# Minibinder design against a Fido domain-containing protein

A phenylalanine near the target's C-terminus offers a broad aromatic surface at one end of a site lined with arginines and aliphatic side chains. The target is a Fido domain-containing protein from Eggerthellaceae, possibly a single domain of it. All structures and outcomes here are computed, and none has been measured.

Target sequence: MIIRGAEHLPPAANQVNQLMMQLVYEYNHDEGGDPFLREARFHVRFERVHPFEDGNGRTGRILVNRGLMRAGLAPVVILVEERAAYMDLLARSDYDGLAAMLRRLSEAETERMERFAEL

Starting binder, 79 residues: MLDFEEILSLSDGDDDKEIEKIKEKLKKLPDDKLISLAKYAKKQIKSAPDDEEYWNQVIIMAHIVYNELLEREEERKKQ

The two are predicted to dock like this:
Amino acid sequence: MIIRGAEHLPPAANQVNQLMMQLVYEYNHDEGGDPFLREARFHVRFERVHPFEDGNGRTGRILVNRGLMRAGLAPVVILVEERAAYMDLLARSDYDGLAAMLRRLSEAETERMERFAEL
Amino acid sequence: MLDFEEILSLSDGDDDKEIEKIKEKLKKLPDDKLISLAKYAKKQIKSAPDDEEYWNQVIIMAHIVYNELLEREEERKKQ
Repeated sequence: MIIRGAEHLPPAANQVNQLMMQLVYEYNHDEGGDPFLREARFHVRFERVHPFEDGNGRTGRILVNRGLMRAGLAPVVILVEERAAYMDLLARSDYDGLAAMLRRLSEAETERMERFAEL
Repeated sequence: MLDFEEILSLSDGDDDKEIEKIKEKLKKLPDDKLISLAKYAKKQIKSAPDDEEYWNQVIIMAHIVYNELLEREEERKKQ
């Protein structure tokens, strides 16, 4: 978890810190066994908390990829082709839908890397 | 790999305009250059560097390079 630049903020910053500590605690104690669902729940809630002035989308996606790689899974990239679906899932707080997207993108990335691994 | 640093500097986050510039530059490179970029990016991704922005940029670069290589394979199969 990377949190930067928030300590200067007035009462909203205190609420943000509390919410982020709760979110990190729940993430670290998630024993459900589905890494994509764990990452999806964290990501949706991270973006809702919105702890930074900017860069939350990028930071949130970086954290997802750190979590996926710690679980031995390929990182995901969400570019223009996927953006509308991704933003809709965030707007709806659709944890299961986002988990499915992360799984699909991660598995496709693994397949690509394996295809060119011998080069 | 004359353009590697320039390509990385263009991948400033998720900016669609910068991503398209990267794709256009990569389309001009021969397969052996793309393969070299992919190998380098894979190593950087696995090393998990402390620079999160750099790490993110390398992940995006790898994704684009692999897709270009795949597109070239698919085009060759249609001939």

The binder's helix 4 runs from target Arg58 and Ile62, past Val77, to that phenylalanine, Phe116, with helices 2 and 3 adding contacts. Substitutions are always in the binder. Each candidate is built on and compared with the baseline, the best design so far.

1. p.His63Glu + p.Tyr66Trp + p.Lys77Asp alters helix 4. His63 hydrogen-bonds to target Glu109 and Arg112, Tyr66 rests on target Arg112, Met113 and Phe116, and Lys77 lies near target Arg115. Predicted binding is far weaker. No reliable pose emerges, perhaps because Glu63 repels target Glu109.

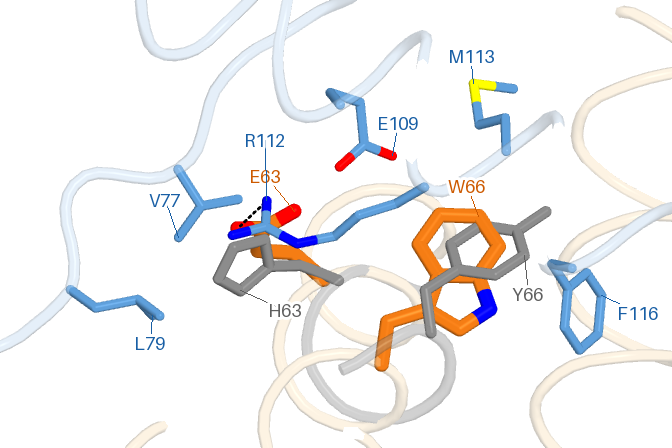
Binder p.Tyr66Trp + p.His63Glu, with old side chains gray, new ones orange, and target residues including Glu109 and Phe116 blue. The close-ups each come from a single predicted structure, whose polar contacts are dashed; the text goes by what most predictions agree on, which may be fewer bonds.

2. p.Gly13Glu + p.Ala38Gly + p.Lys42Leu replaces two residues without steady contacts and a helix 3 lysine grazing target Met113 and Ala117. The candidate ties in silico and is not kept. The pose shifts, but the new residues only brush the target.

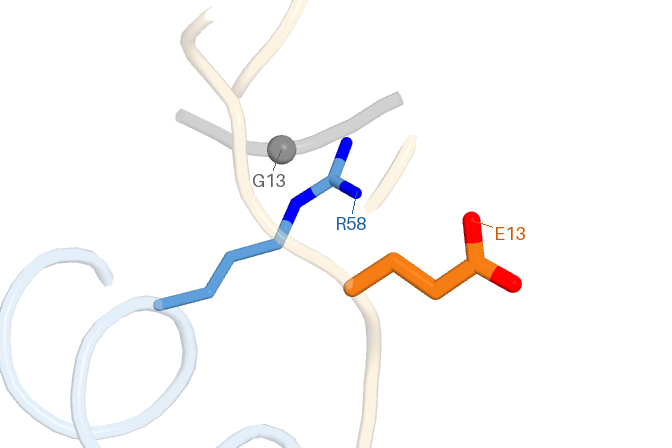
p.Gly13Glu near target Arg58, the old binder overlaid on the new pose.

3. p.Glu53Asp + p.Asn67Val + p.Glu73Ile changes helix 4 glutamates paired with target Arg58 and Arg115, and an asparagine grazing target Arg112. The candidate underperforms badly in silico. Its placement is uncertain, so contacts cannot identify the cause.

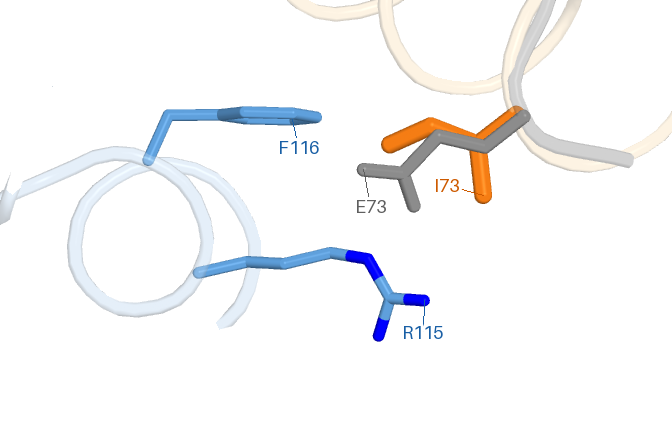
p.Glu73Ile near target Arg115 and Phe116, overlaid on the earlier pose.

4. p.Asn56Asp + p.Asn67Ile + p.Leu70Phe also alters helix 4. Asn56 meets target Ile62, Asn67 grazes target Arg112, and Leu70 lies against target Arg112, Arg115 and Phe116. Binding is far less likely, by the model. No dependable pose results; a charge beside hydrophobic target Ile62 may be costly.

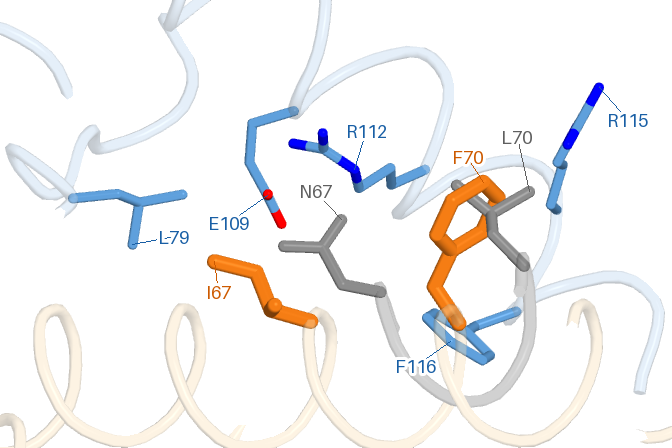
p.Leu70Phe + p.Asn67Ile with target Arg112, Arg115 and Phe116.

5. p.Lys23Thr + p.Glu52Trp + p.His63Phe replaces the polar partners of target Glu81, Arg66 and Glu109, respectively. The candidate is far inferior by the score. In a shifted pose, Thr23 loses contact, Trp52 leans on target Arg66, and Phe63 meets target Val77 and Leu79. Packing apparently cannot repay the lost salt bridges and hydrogen bonds.

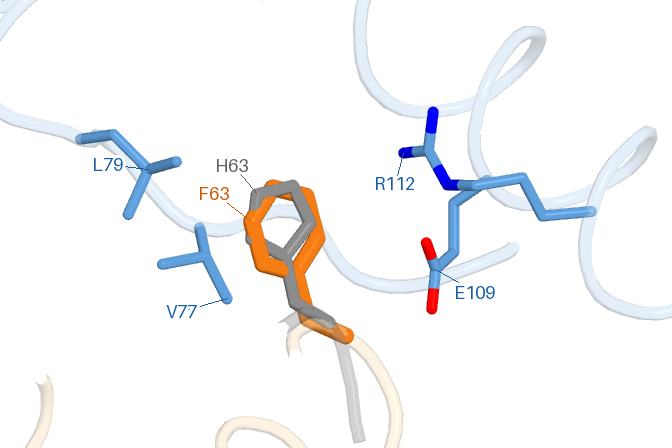
p.His63Phe with target Val77, Leu79, Glu109 and Arg112.

6. p.Lys23Tyr + p.Trp55Tyr + p.Ile60Ala changes the helix 2 partner of target Glu81, a tryptophan spanning target Ile62, Asn65, Arg66 and Met69, and an isoleucine brushing target Val77. Predicted binding is much weaker. The pose is unresolved, and the smaller ring at 55 may cover its patch poorly.

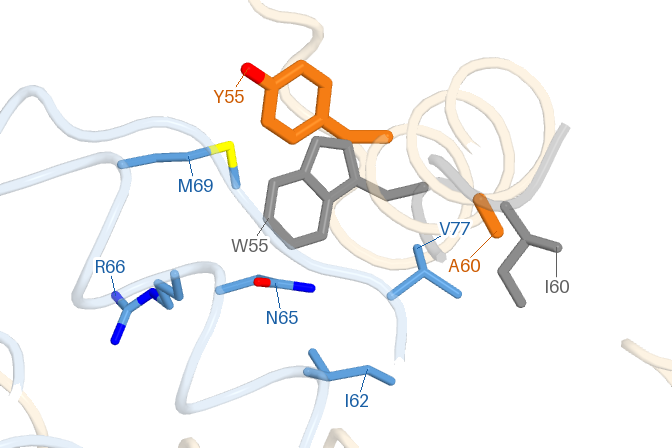
p.Trp55Tyr + p.Ile60Ala with target Ile62, Arg66, Met69 and Val77.

7. p.Asp14Ser + p.Ala48Trp + p.His63Met alters a loop salt bridge to target Arg61, a loop residue grazing target Arg66, and the histidine beside target Glu109. The candidate greatly underperforms in silico. It docks unreliably, possibly for want of those polar links.

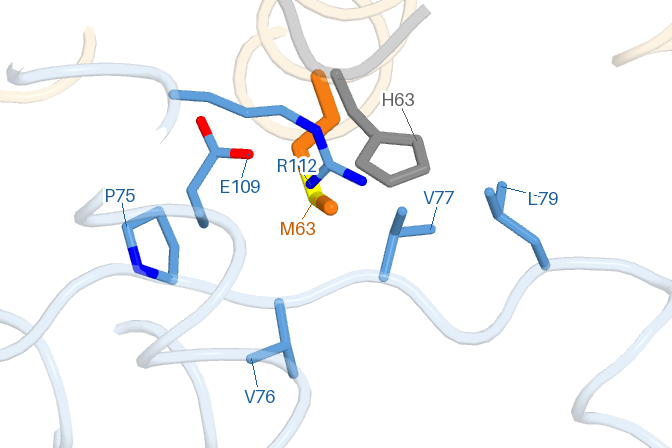
p.His63Met with target Val77, Glu109 and Arg112.

8. p.Glu52Leu + p.Leu69Ala + p.Leu70Gln exchanges the glutamate paired with target Arg66 and two helix 4 leucines against target Phe116. By the model, binding is much less likely. No clear pose forms; losing both the charge pair and hydrophobic cover is a plausible cause.

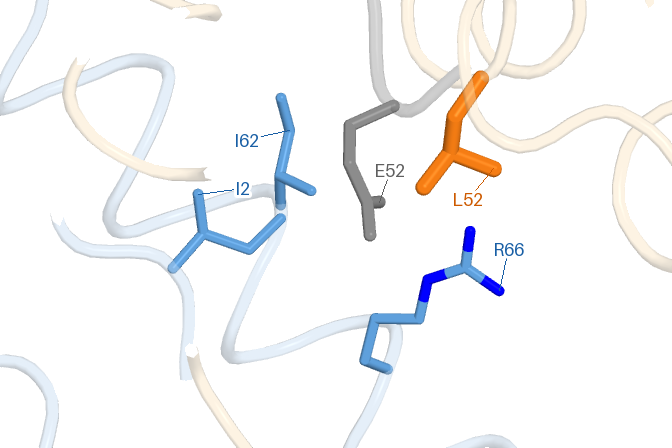
p.Glu52Leu near target Ile62 and Arg66, overlaid on the earlier pose.

9. p.Gly13Glu + p.Ala38Gly + p.Glu73Val changes two residues lacking steady contacts, plus the glutamate that pairs with target Arg115 and touches target Phe116. The candidate outperforms in silico and becomes the baseline. Glu13 makes a backbone hydrogen bond with target Arg58, Val73 grazes target Leu119, and a shift brings binder Lys39 onto target Phe116. Candidate 2 shares the first two substitutions, which points toward Val73 without isolating it.

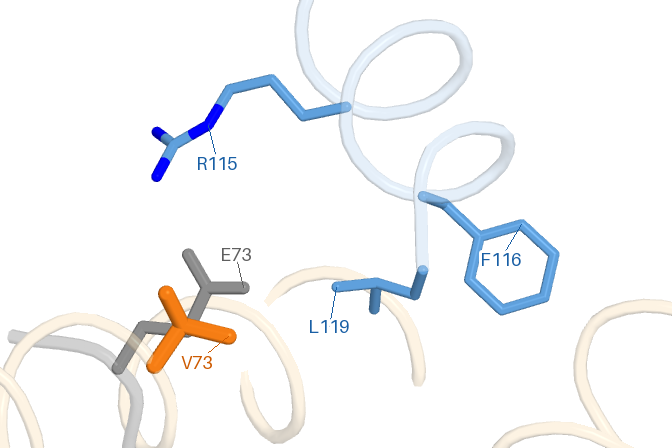
p.Glu73Val with target Arg115, Phe116 and Leu119.

10. p.Lys39Val + p.Asn56Asp + p.His63Arg replaces residues contacting target Phe116, Ile62 and Glu109, respectively. Predicted binding is far weaker, with no trustworthy pose. Arginine may be too long for position 63 despite its complementary charge, and Asp56 is again suspect.

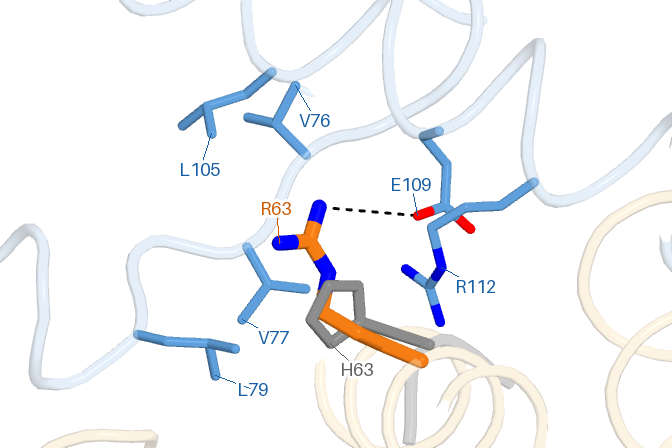
p.His63Arg with target Val77, Glu109 and Arg112.

11. p.Leu2Ile + p.Phe4Tyr + p.Leu70Phe alters both ends of the binder. Leu2 touches target Phe42 and Leu63, Phe4 target Met20 and Val24, and Leu70 target Arg112 and Arg115. The result is level by the score, and the baseline stays. Phe70 adds target Phe116 and Leu119, while the N-terminal residues change partners, suggesting loose placement.

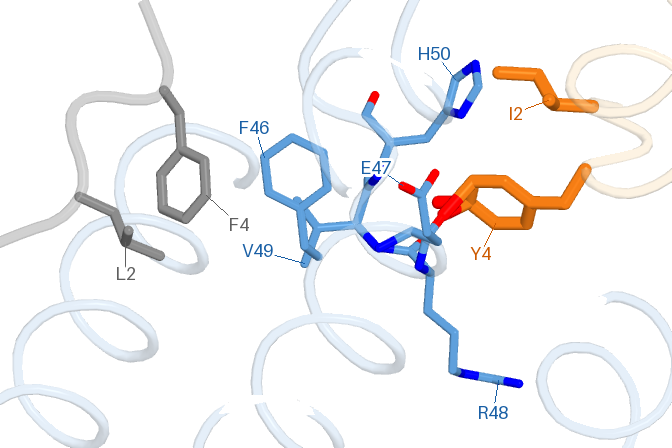
p.Phe4Tyr + p.Leu2Ile near target Glu47, Arg48 and His50, the old binder overlaid on the new pose.

12. p.Leu8Tyr + p.Asp12Thr + p.Asp16Gln changes helix 1 contacts with target Phe52, Gly55 and Arg58, and a helix 2 salt bridge to target Arg83. The candidate is inferior by the score. Tyr8 meets target Met87, Thr12 disengages, and Gln16 only skims target Leu79 and Val80. The missing salt bridge probably contributes.

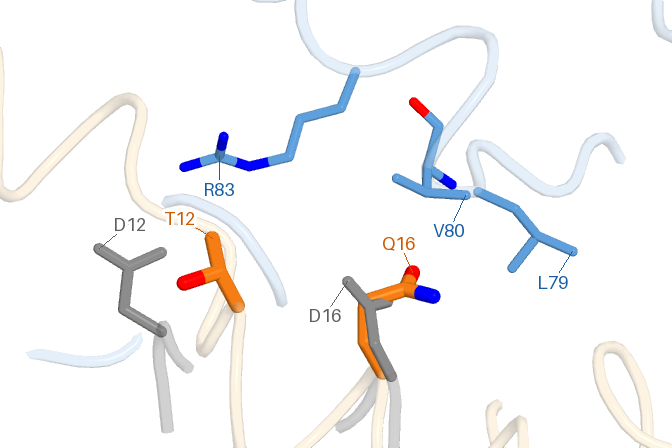
p.Asp12Thr + p.Asp16Gln with target Leu79, Val80 and Arg83, the old binder overlaid on the new pose.

13. p.Ile7Leu + p.Leu10Met + p.Tyr66Leu replaces helix 1 residues on target Thr59, Leu63 and Ile62, and the tyrosine on target Arg112, Met113 and Phe116. Predicted binding is about unchanged, so nothing carries forward. Positions 7 and 10 lose contact, while Leu66 keeps target Met113 and Phe116, suggesting that a ring is unnecessary there.

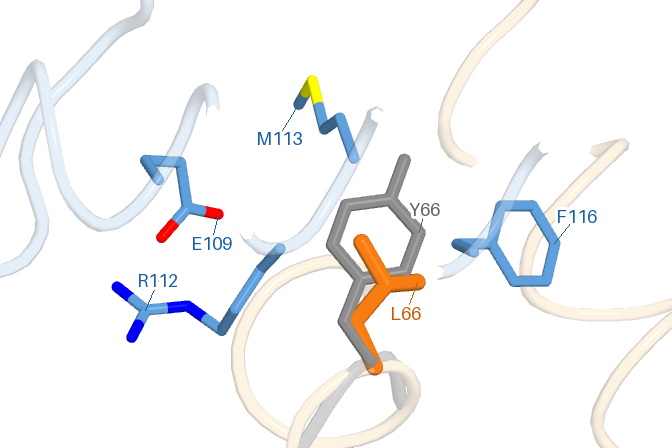
p.Tyr66Leu with target Arg112, Met113 and Phe116.

14. p.Leu8Val + p.Glu52Pro + p.Leu70Phe alters the respective partners of target Phe52, Arg66 and Arg115. The candidate matches the baseline in silico and is set aside. Phe70 again reaches target Phe116 and Leu119, perhaps offsetting the lost salt bridge and backbone hydrogen bond to target Arg66.

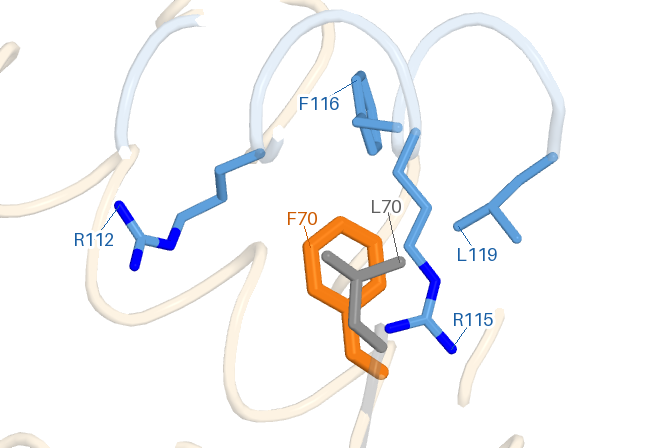
p.Leu70Phe with target Arg112, Arg115, Phe116 and Leu119.

15. p.Met1Phe + p.Glu13Ile + p.Asn56Gln replaces residues touching target Asn28, Arg58 and Ile62, respectively. Binding is about as likely, by the model, and the baseline holds. Positions 1 and 13 disengage as the pose shifts, while the longer Gln56 gains a possibly compensating hydrogen bond to target Asn65.

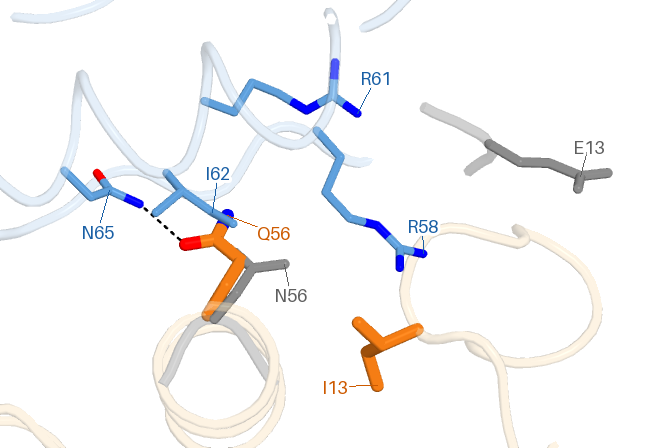
p.Asn56Gln + p.Glu13Ile with target Arg58, Ile62 and Asn65.

16. p.Leu2Val + p.Gly38Ile + p.Lys39Tyr changes the leucine on target Phe42 and Leu63, and two helix 3 residues beside target Phe116. The candidate underperforms heavily in silico. The pose moves and none of the three holds contact; added bulk may displace helix 3.

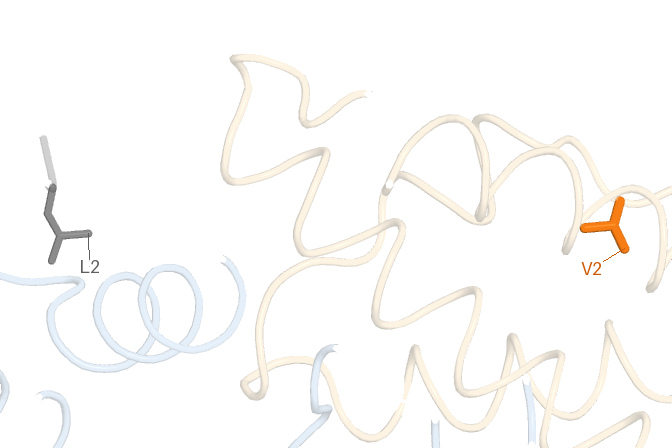
p.Leu2Val, the old binder overlaid on the new pose, with no target residue near enough to draw.

17. p.Lys39Arg + p.Lys42Leu + p.Tyr66Leu replaces a lysine on target Phe116, another without steady contact, and the tyrosine on target Arg112, Met113 and Phe116. Predicted binding is stronger, making this the baseline. Arg39 and Leu66 retain those contacts, Leu42 settles against target Met113 and Phe116, and binder Asn67 hydrogen-bonds to target Arg112. Each leucine appears separately in a tied candidate, so they may work together, though Arg39 could also contribute.

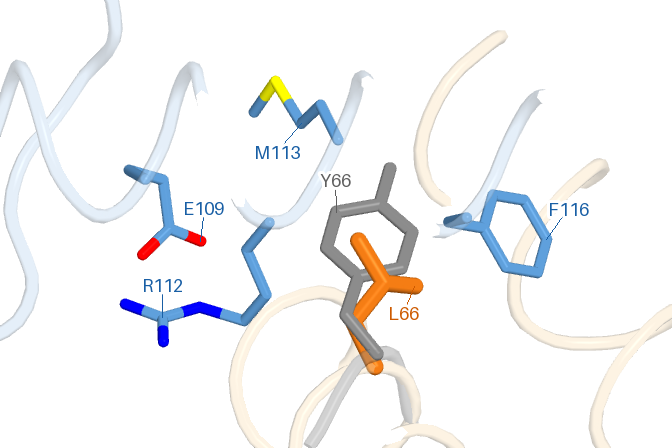
p.Tyr66Leu with target Glu109, Arg112, Met113 and Phe116.

18. p.Lys17Gly + p.Glu53Phe + p.Tyr54Val changes three helical residues with no steady target contact. The candidate is far inferior by the score. Phe53 meets target Arg58, and binder Pro49 loses its hydrogen bond to target Arg66. These contacts explain little; glycine and valine may destabilize the binder's helices.

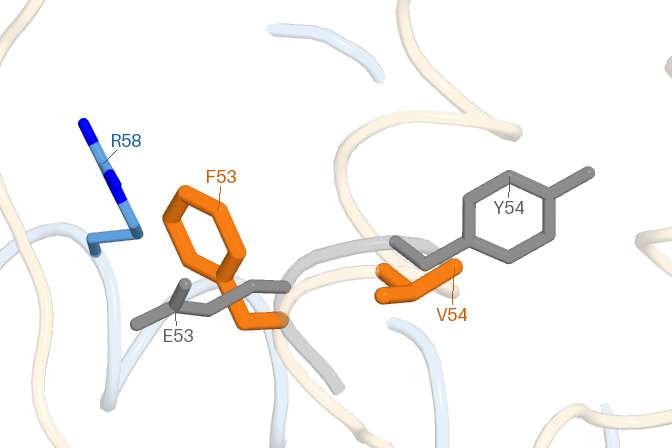
p.Glu53Phe + p.Tyr54Val with target Arg58.

19. p.Ile35Lys + p.Glu52Pro + p.Asn67Ile alters packing against target Phe116, the salt bridge to target Arg66 and the hydrogen bond to target Arg112. Predicted binding is about the same, and the baseline stands. Lys35 only grazes the target, while Pro52 and Ile67 still lie against target Ile62 and Arg112, respectively. Both lost polar links therefore seem dispensable.

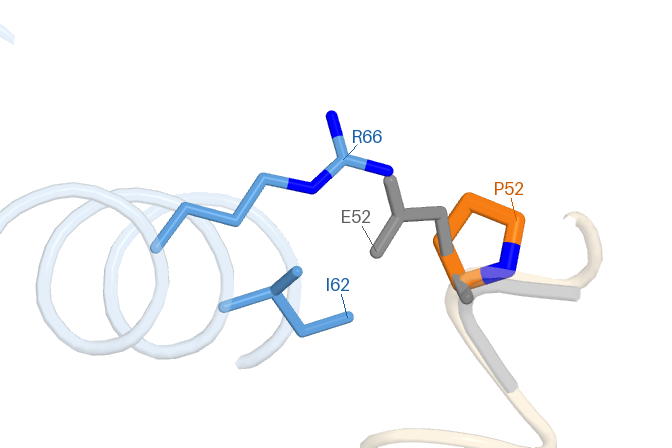
p.Glu52Pro with target Ile62 and Arg66.

The best design is candidate 17, carrying p.Gly13Glu + p.Ala38Gly + p.Lys39Arg + p.Lys42Leu + p.Tyr66Leu + p.Glu73Val. It far outperforms the start in silico, with a confidently predicted interface.

Final sequence: MLDFEEILSLSDEDDDKEIEKIKEKLKKLPDDKLISLGRYALKQIKSAPDDEEYWNQVIIMAHIVLNELLERVEERKKQ

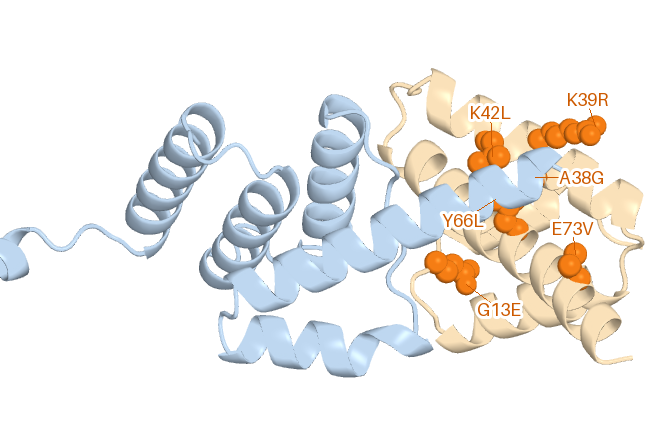
The final complex, with the target pale blue, the binder pale orange, and side chains that differ from the start as orange spheres.

The predictions favor hydrophobic cover around target Met113 and Phe116, supplied by binder Ile35, Leu42, Leu66 and Leu69 alongside Arg39, with Leu70 against target Arg112 and Arg115. They also favor keeping binder His63, which combines packing on target Val77 with a hydrogen bond to target Glu109. At the target's Ile62 to Met69 patch, the favored designs present a large aromatic, Trp55, and a neutral amide at 56. Binder Asp16 and Lys23 complement the charges of target Arg83 and Glu81, while binder positions 52, 67 and 70 tolerate some variation.

The predictions disfavor replacing binder His63 or Trp55, placing aspartate at 56, stripping hydrophobic bulk from 69 and 70, crowding 38 and 39, and putting glycine at 17 with valine at 54. Because substitutions always come in groups, each of these positional preferences remains an inference.